A binder to this site on riboflavin synthase from Actinomycetes faced a mixed chemical problem. Aliphatic side chains, charged groups and glycines with accessible backbone lay close together across helices, strands and a loop. Covering such a surface means shielding nonpolar atoms from water while finding partners for the polar groups buried alongside them.

The target sequence was: MQGHIDGTATLLTVTPGGAWRVLRFSLPPEAAPLVTDKGSIAVDGVSLTVSAISPAEAPEQWFEVSLIPETLAATTLGGRAIGDRVNIETDILARHVERMLALRGVAEARA

The starting nanobody was: QVQLVESGGGLVQPGRSLRLSCAASGYTVSGLAEAWYRQAPGKQRELVASINFRGSTRYADSVKGRFTISRDNGKNTVYLQMNSLKPEDTAVYYCNVQVLDYWGQGTQVTVSS

Modelled complex:
Amino acid sequence: MQGHIDGTATLLTVTPGGAWRVLRFSLPPEAAPLVTDKGSIAVDGVSLTVSAISPAEAPEQWFEVSLIPETLAATTLGGRAIGDRVNIETDILARHVERMLALRGVAEARA
Amino acid sequence: QVQLVESGGGLVQPGRSLRLSCAASGYTVSGLAEAWYRQAPGKQRELVASINFRGSTRYADSVKGRFTISRDNGKNTVYLQMNSLKPEDTAVYYCNVQVLDYWGQGTQVTVSS
């Protein structure tokens, strides 16, 4: 059962940023509407805050997270190579809103 | 203190082999992703090979089938076996831990007749 996996992302780049590392991941099309700047996303089961996100009109969607070395060493994220795929899970509240909007759109089309 | 020390470089003729070693201290190689990069004079550093925490490997197209990255957890060491060497492989080779961004100082490989 894949009950809480919303998609797969690819580790695109790692950029040193002072005391932390900035990891950029691809956003698959199904997850892109559910992820926002400063929102929550789980990456391989690690709950993280989105530190940057691609503009809505960008042809290739991406998000970034910023992590300290201690977190990277304590999780599987520290063992990922550039090009690796990771599982992502979007915020449950965002999924509820998407569901609610979908049902509202069906009701309006029937009216 | 994390240290990465490369060894095994040298001058070899085309078609020969070398094995590079990257001895790690201050961290355990088995839980991280290690890579080999190379940089020729006047060029940008490029990824040659990587191995992630699960042992999955990736290679640059220019070295596929000729180079093999491996890891010996008991010796805390990462290797690059370089076969069928070409003059185009001449560069300083660096080992690296990708996400944590640890680097060695490099070892020179020169392939020349």
């Amino acid at each position: 059962m894949q009950g809480h996996i919303d998609g797969t992302a690819t580790l695109l780049t790692v950029t040193p940023g002072g005391a932390w590392r900035v990891l950029r991941f691809s956003l698959p099309p199904e997850a892109a509407p559910l992820v926002t700047d400063k929102g929550s996303i789980a990456v391989d089961g690690v709950s993280l805050t989105v530190s940057a996100i691609s503009p809505a009109e960008a042809p290739e969607q991406w998000f970034e997270v910023s992590l300290i070395p201690e977190t990277l060493a304590a999780t599987t994220l520290g063992g990922r190579a550039i090009g690796d795929r990771v599982n992502i899970e979007t915020d449950i509240l965002a999924r509820h809103v998407e569901r609610m909007l979908a049902l509202r759109g069906v009701a309006e089309a029937r009216a | 203190q994390v240290q990465l020390v490369e060894s095994g470089g040298g001058l070899v003729q085309p078609g020969r082999s070398l094995r590079l070693s990257c001895a790690a201290s201050g961290y355990t190689v088995s839980g991280l992703a290690e890579a080999w990069y190379r940089q020729a004079p006047g060029k940008q550093r490029e990824l040659v090979a990587s191995i992630n925490f699960r042992g999955s490997t990736r290679y640059a197209d220019s070295v596929k089938g000729r180079f093999t990255i491996s890891r010996d957890n008991g010796k805390n060491t990462v290797y690059l076996q370089m076969n069928s060497l070409k003059p185009e492989d001449t560069a300083v080779y660096y080992c690296n831990v990708q996400v944590l961004d640890y680097w060695g100082q490099g070892t020179q490989v020169t392939v020349s007749s």

All structures and binding outcomes described here were computed, and none was measured. Residues are numbered sequentially along each chain, without an antibody numbering scheme. Each variant was made from the best design so far, called the baseline, and compared with it.

The substitution p.Arg58Asn, in CDR2, underperformed the baseline in silico. The binder's Arg58 had formed a salt bridge with target Asp84 and a hydrogen bond to the backbone of target Gly83. Asparagine is shorter and neutral, so the loss of those interactions was a plausible cause, although the variant could not be placed reliably on the target.

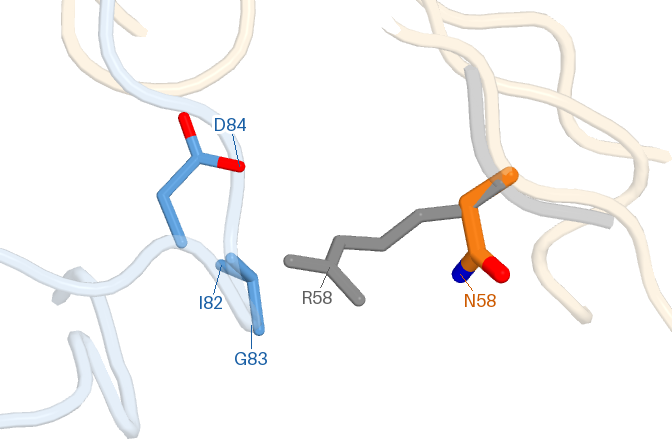
The p.Arg58Asn site is shown with the old side chain in gray, the new one in orange, and target Ile82, Gly83 and Asp84 in blue. Dashes in these pictures mark polar contacts in a single prediction; the discussion ignores those that don't recur across predictions.

In CDR1, p.Gly31Glu/p.Ala33Ile underperformed by a wide margin. The binder's Gly31 had only grazed the target, whereas its Ala33 had rested against target Gly79, Arg80 and Ala81. A branched isoleucine may have crowded that close approach, but no dependable complex emerged, and the added glutamate could also have contributed.

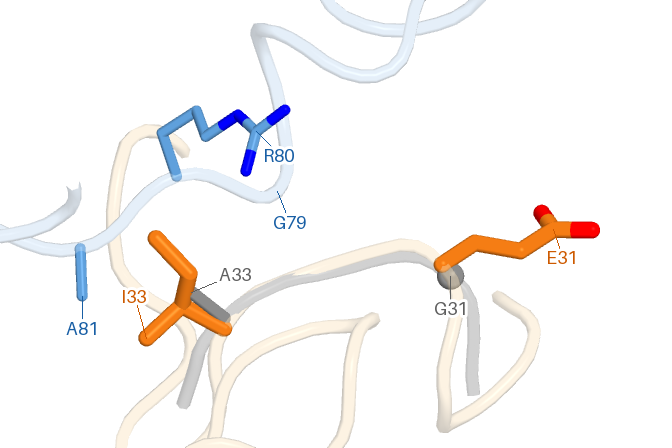
The substitutions p.Gly31Glu/p.Ala33Ile appear beside target Gly79, Arg80 and Ala81.

The CDR3 variant p.Gln98Arg also underperformed severely. The glutamine had lain against target Ala81 and Ile82 and hydrogen-bonded to the latter's backbone. Arginine is longer and positively charged, and its side chain cannot accept a hydrogen bond. It may therefore have been unable to reproduce that fit, though its placement remained uncertain.

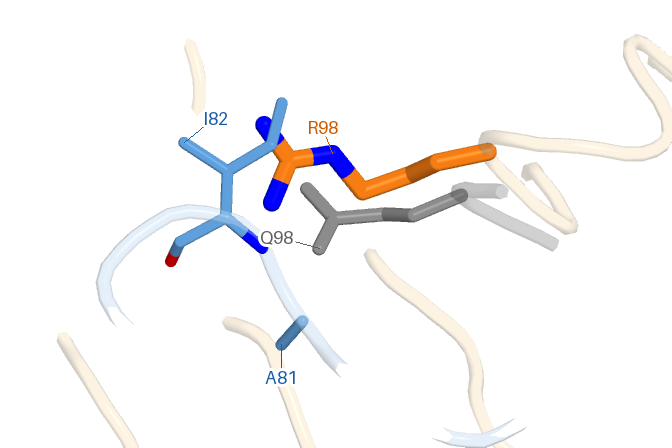
The p.Gln98Arg variant is overlaid on the baseline pose near target Ala81 and Ile82.

With p.Arg58Asn/p.Val99Leu, the design roughly matched the baseline, which was retained. The binder's Asn58 lost the arginine's interactions and merely brushed target Ile82. In CDR3, valine had touched target Leu23, Leu72 and Gly78, while leucine reached target Leu11, Val14, Leu72 and Arg80. Since p.Arg58Asn alone had been harmful, the larger aliphatic side chain appeared to compensate.

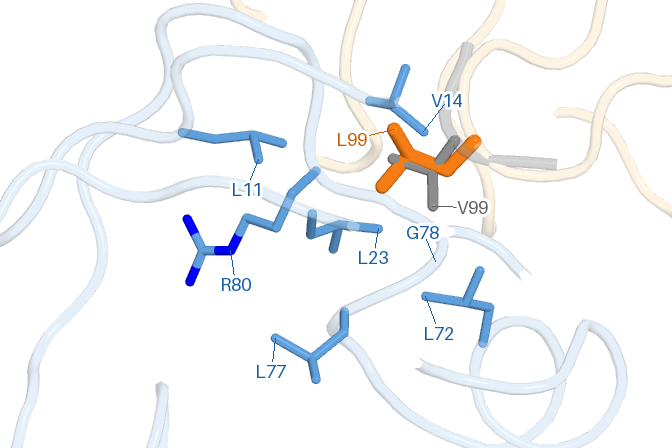
The p.Val99Leu substitution is drawn among target Leu11, Val14, Leu23, Leu72 and Arg80.

The CDR2 pair p.Phe53Ser/p.Arg54Glu outperformed the baseline in silico and was carried forward. The binder's Arg54 had held a positive charge near target Arg80, and glutamate turned that pairing into a salt bridge. Serine kept the phenylalanine's main-chain hydrogen bond with target Gly79 and added hydrogen bonds to that glycine's backbone and to target Arg80. The binder's Ala33 also gained a backbone bond with target Gly78. Better polar complementarity probably outweighed the lost aromatic packing, but neither substitution was tested alone.

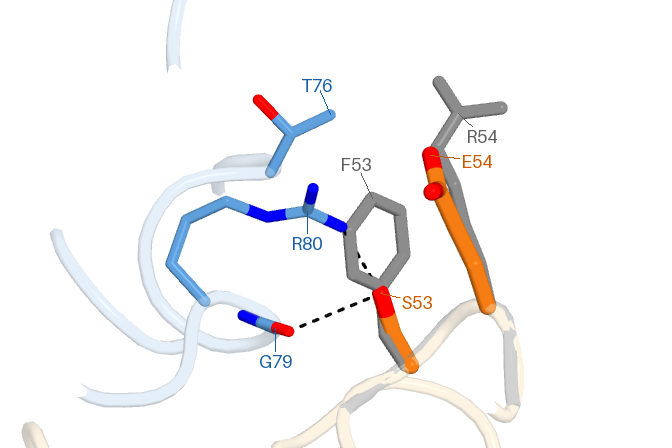
The pair p.Phe53Ser/p.Arg54Glu is shown with target Thr76, Gly79 and Arg80.

Against this new baseline, p.Leu100Asn in CDR3 underperformed. The backbone hydrogen bond to target Arg21 survived, but packing against target Leu72 disappeared, and the binder's Ala33 lost its bond with target Gly78. A polar amide was presumably a poor replacement for leucine beside a nonpolar neighbour.

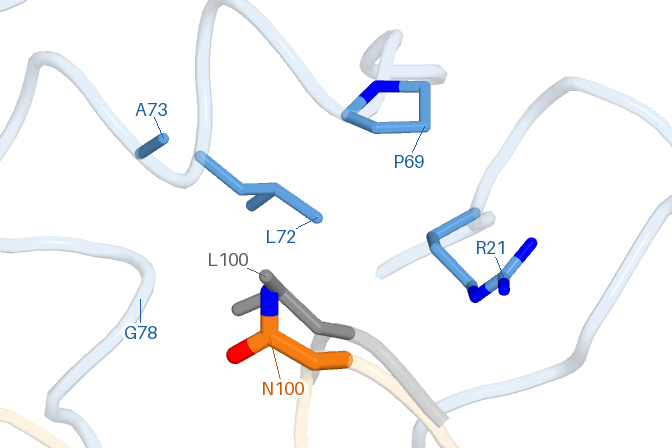
Target Arg21, Pro69 and Leu72 surround the site of p.Leu100Asn.

Combining CDR2 and CDR3 changes in p.Asn52Leu/p.Asp101Glu gave a variant that underperformed heavily. The asparagine had hydrogen-bonded to target Asp84, which a leucine side chain cannot do, and the aspartate had rested on target Pro16 and Arg21. Without a credible bound arrangement, the effect of removing a polar partner could not be separated from that of lengthening the acid.

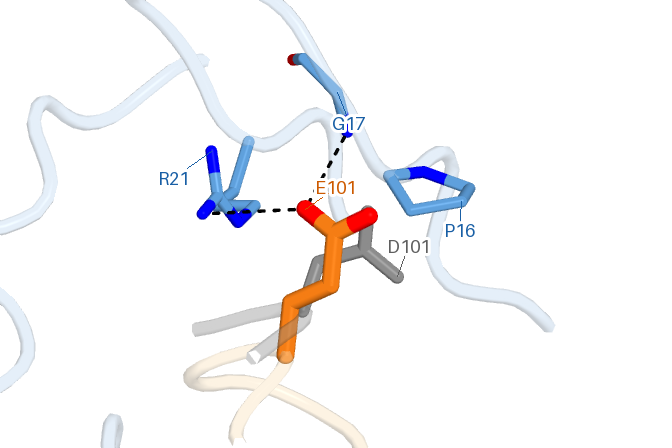
The p.Asp101Glu substitution appears near target Pro16, Gly17 and Arg21.

The variant p.Arg58Ile/p.Tyr102Phe underperformed in silico. Isoleucine still touched target Gly83 but offered neither the hydrogen bond to its backbone nor the salt bridge with target Asp84. In CDR3, tyrosine had only skimmed target Pro69, and phenylalanine made no lasting contact, so the missing arginine seemed the likelier cause.

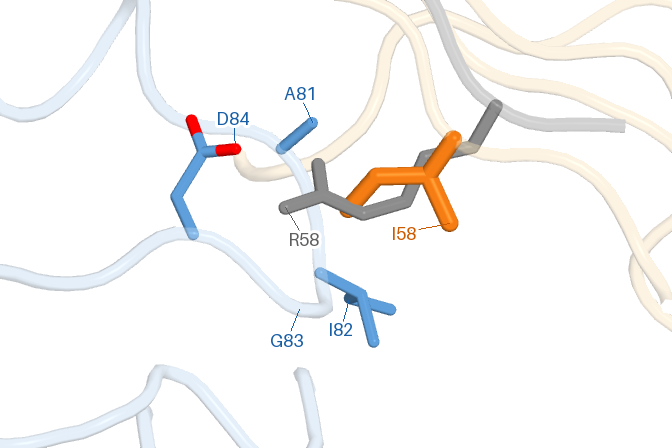
The p.Arg58Ile site is drawn alongside target Ala81, Ile82, Gly83 and Asp84.

With p.Ala33Ile/p.Arg58Gln, the design greatly underperformed and had no well-defined binding mode. The alanine had sat close enough to share a backbone hydrogen bond with target Gly78, while the arginine had supplied a countercharge for target Asp84. Both variants containing Ile33 fared very poorly, suggesting limited room there, although each carried another substitution.

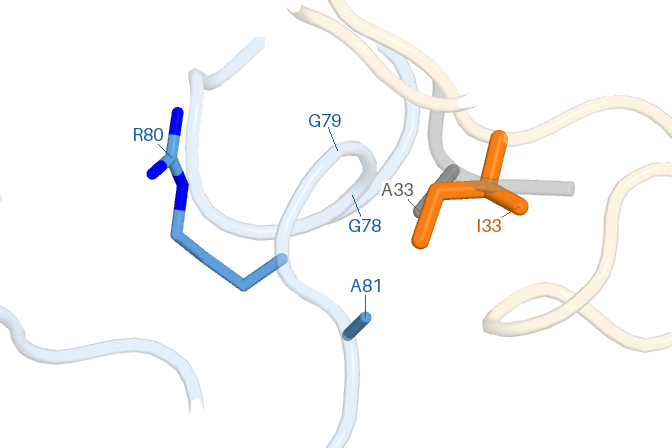
The p.Ala33Ile substitution is shown against target Gly78, Gly79, Arg80 and Ala81.

On its own, p.Val99Lys underperformed drastically. In the baseline, this valine lay against target Val14, Leu72 and Gly78. Bringing an ammonium group onto that largely nonpolar patch would probably cost hydration with little in return, but the modelled complex was too uncertain to confirm this.

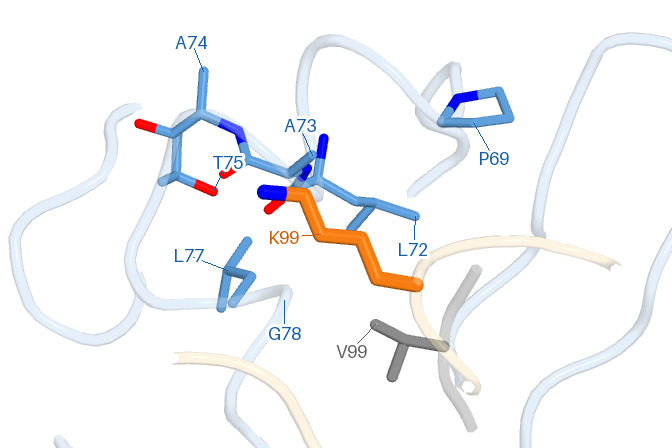
The p.Val99Lys variant is superimposed on the baseline pose near target Pro69, Leu72, Leu77 and Gly78.

Also in CDR3, p.Gln98Phe/p.Tyr102Asn underperformed the baseline. Phenylalanine preserved the packing against target Ala81 and Ile82 but lost the hydrogen bond to the latter's backbone, while the binder's Asn102 found no stable partner. Neighbouring binder residues lost packing against target Val14 and Leu72. The result suggested that bulk could not replace the glutamine's amide, without excluding a role for the tyrosine.

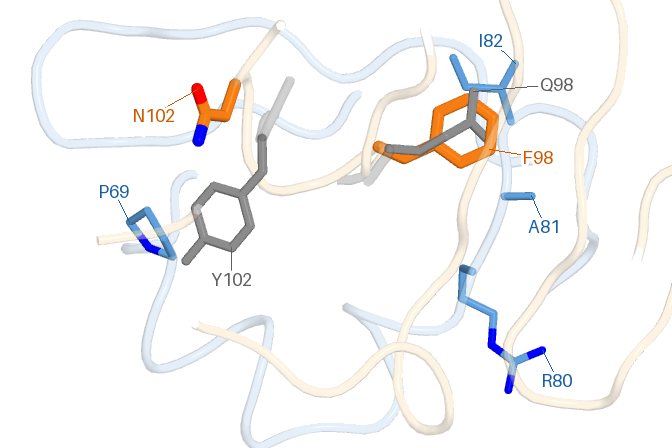
The pair p.Gln98Phe/p.Tyr102Asn appears with target Pro69, Arg80, Ala81 and Ile82.

Tested alone, p.Val99Leu outperformed in silico and became part of the baseline. Leucine kept the valine's contacts with target Val14 and Leu72, left target Gly78, and extended to target Leu11 and Arg80. The binder's Ala33 and Gln98 gave up some packing, but fuller occupation of the hydrophobic patch apparently mattered more. This agreed with the compensation seen earlier alongside p.Arg58Asn.

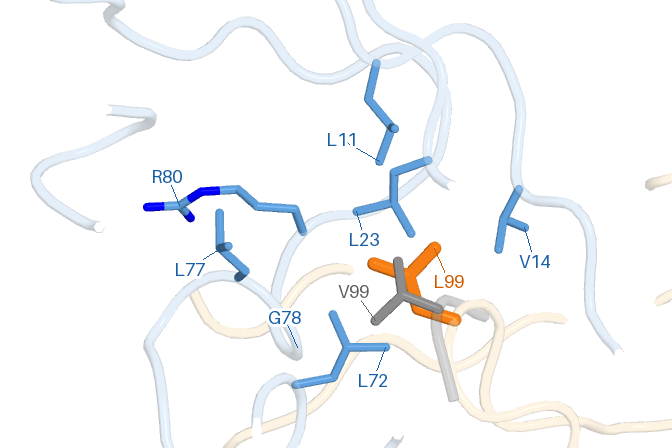
Target Leu11, Val14, Leu72, Gly78 and Arg80 frame the p.Val99Leu substitution.

The variant p.Gly31Asn/p.Leu100Arg underperformed the updated baseline. Binder position 31 remained at the margin of the interface. Arginine still lay against target Leu72, but the leucine's contact with target Pro69 and its backbone bond to target Arg21 were gone, as was the bond between binder Ala33 and target Gly78. The long, charged side chain may have disturbed the seating of both loops.

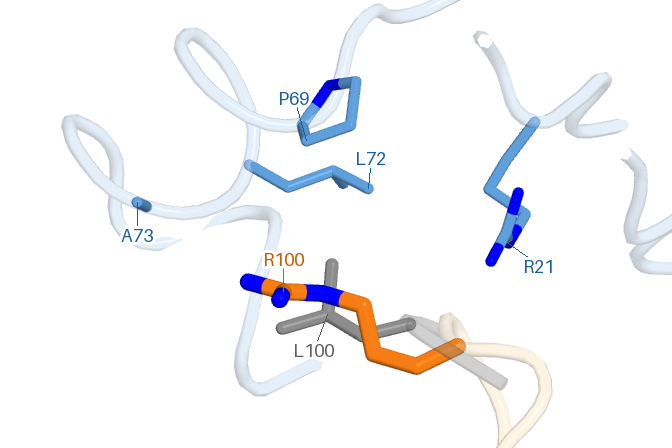
The p.Leu100Arg substitution is drawn beside target Arg21, Pro69, Leu72 and Ala73.

When p.Asn52Arg/p.Asp101Glu was introduced, the design underperformed by a large margin. Arginine replaced the hydrogen bond to target Asp84 with a salt bridge, and glutamate added contact with target Val14. Elsewhere, however, binder Glu54 lost its salt bridge with target Arg80, and binder Arg58 lost its hydrogen bond to target Gly83. A locally attractive ion pair may thus have come at the expense of the wider CDR2 network, although Glu101, shared with an earlier poor variant, could not be cleared.

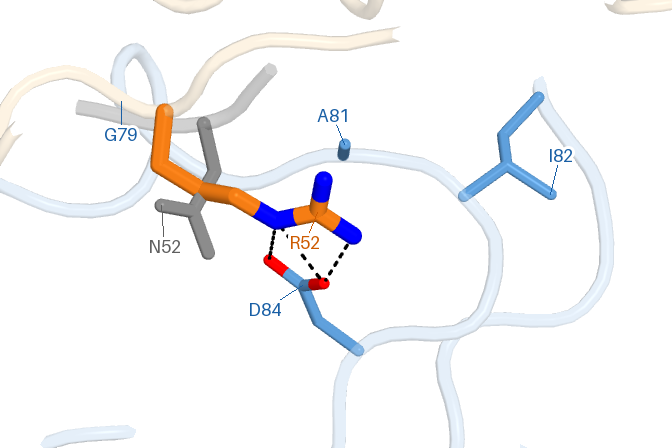
The p.Asn52Arg site is shown with target Gly79, Ala81, Ile82 and Asp84.

The combination p.Thr28Asp/p.Asp101Gln outperformed the baseline in silico and was kept. Glutamine retained the aspartate's contacts with target Pro16 and Arg21 and reached target Val14, while binder Leu99 exchanged target Leu72 for Leu23. Position 28, in CDR1, made no persistent contact before or after. Glutamate at binder position 101 had reached the same residues, so a neutral amide may have suited this partly nonpolar edge better, but the contributions were not isolated.

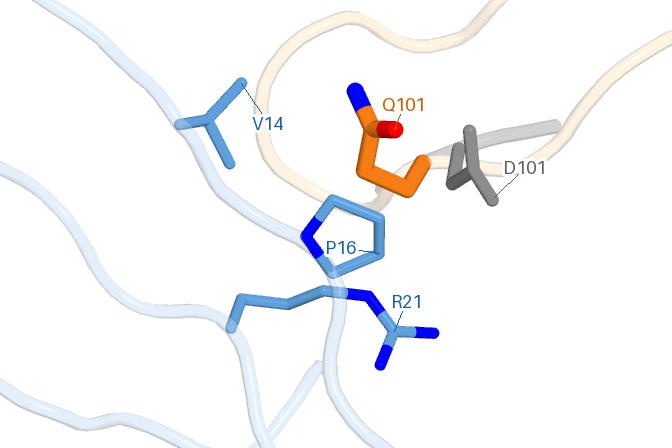
The p.Asp101Gln substitution appears next to target Val14, Pro16 and Arg21.

The variant p.Leu32Asp/p.Leu100Ser underperformed sharply. In CDR1, leucine had rested on target Gly78, which aspartate scarcely reached. Serine kept the backbone bond to target Arg21 but lost the packing against target Pro69 and Leu72, and binder Ala33 again lost its bond with target Gly78. Removing nonpolar cover from both loops probably loosened their fit against the helical surface.

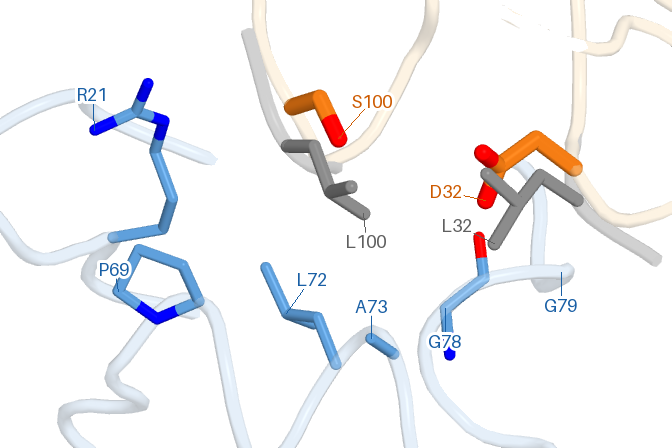
The pair p.Leu32Asp/p.Leu100Ser is drawn with target Arg21, Pro69, Leu72, Gly78 and Gly79.

The best design overall carried p.Thr28Asp/p.Phe53Ser/p.Arg54Glu/p.Val99Leu/p.Asp101Gln. It far outperformed the starting nanobody in silico, and its interface was predicted with confidence.

Its sequence was: QVQLVESGGGLVQPGRSLRLSCAASGYDVSGLAEAWYRQAPGKQRELVASINSEGSTRYADSVKGRFTISRDNGKNTVYLQMNSLKPEDTAVYYCNVQLLQYWGQGTQVTVSS

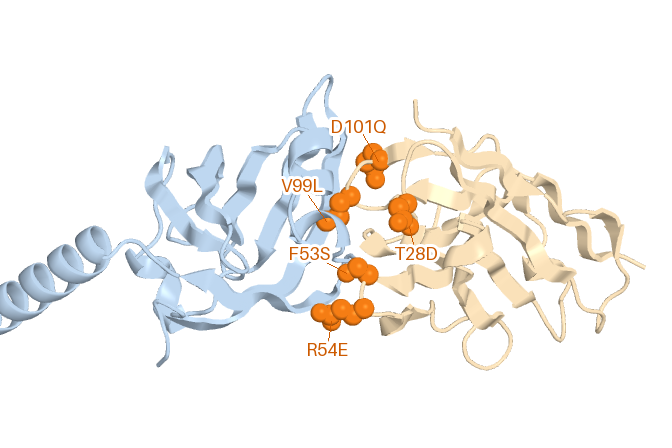
The whole final complex shows the target in pale blue and the binder in pale orange, with side chains that differ from the start as orange spheres.

Taken together, the predictions favored a binder with an aliphatic CDR3 core and a polar CDR2. Leucines at binder positions 99 and 100 covered the target's nonpolar patch, flanked by Gln98, which bonded to the backbone of target Ile82, and by a neutral Gln101. In CDR2, the preferred arrangement set Glu54 against target Arg80, Arg58 and Asn52 against target Asp84, and the small hydroxyl side chain of Ser53 beside target Gly79. In CDR1, Leu32 and a small Ala33 lay close to target Gly78.

The predictions disfavored polar or charged replacements at binder positions 99 and 100, loss of Arg58, and replacement of Gln98. On the weaker evidence of paired substitutions, they also argued against bulk at binder position 33, an acid at 32, glutamate at 101 and replacement of Asn52, even by a residue able to form a new salt bridge.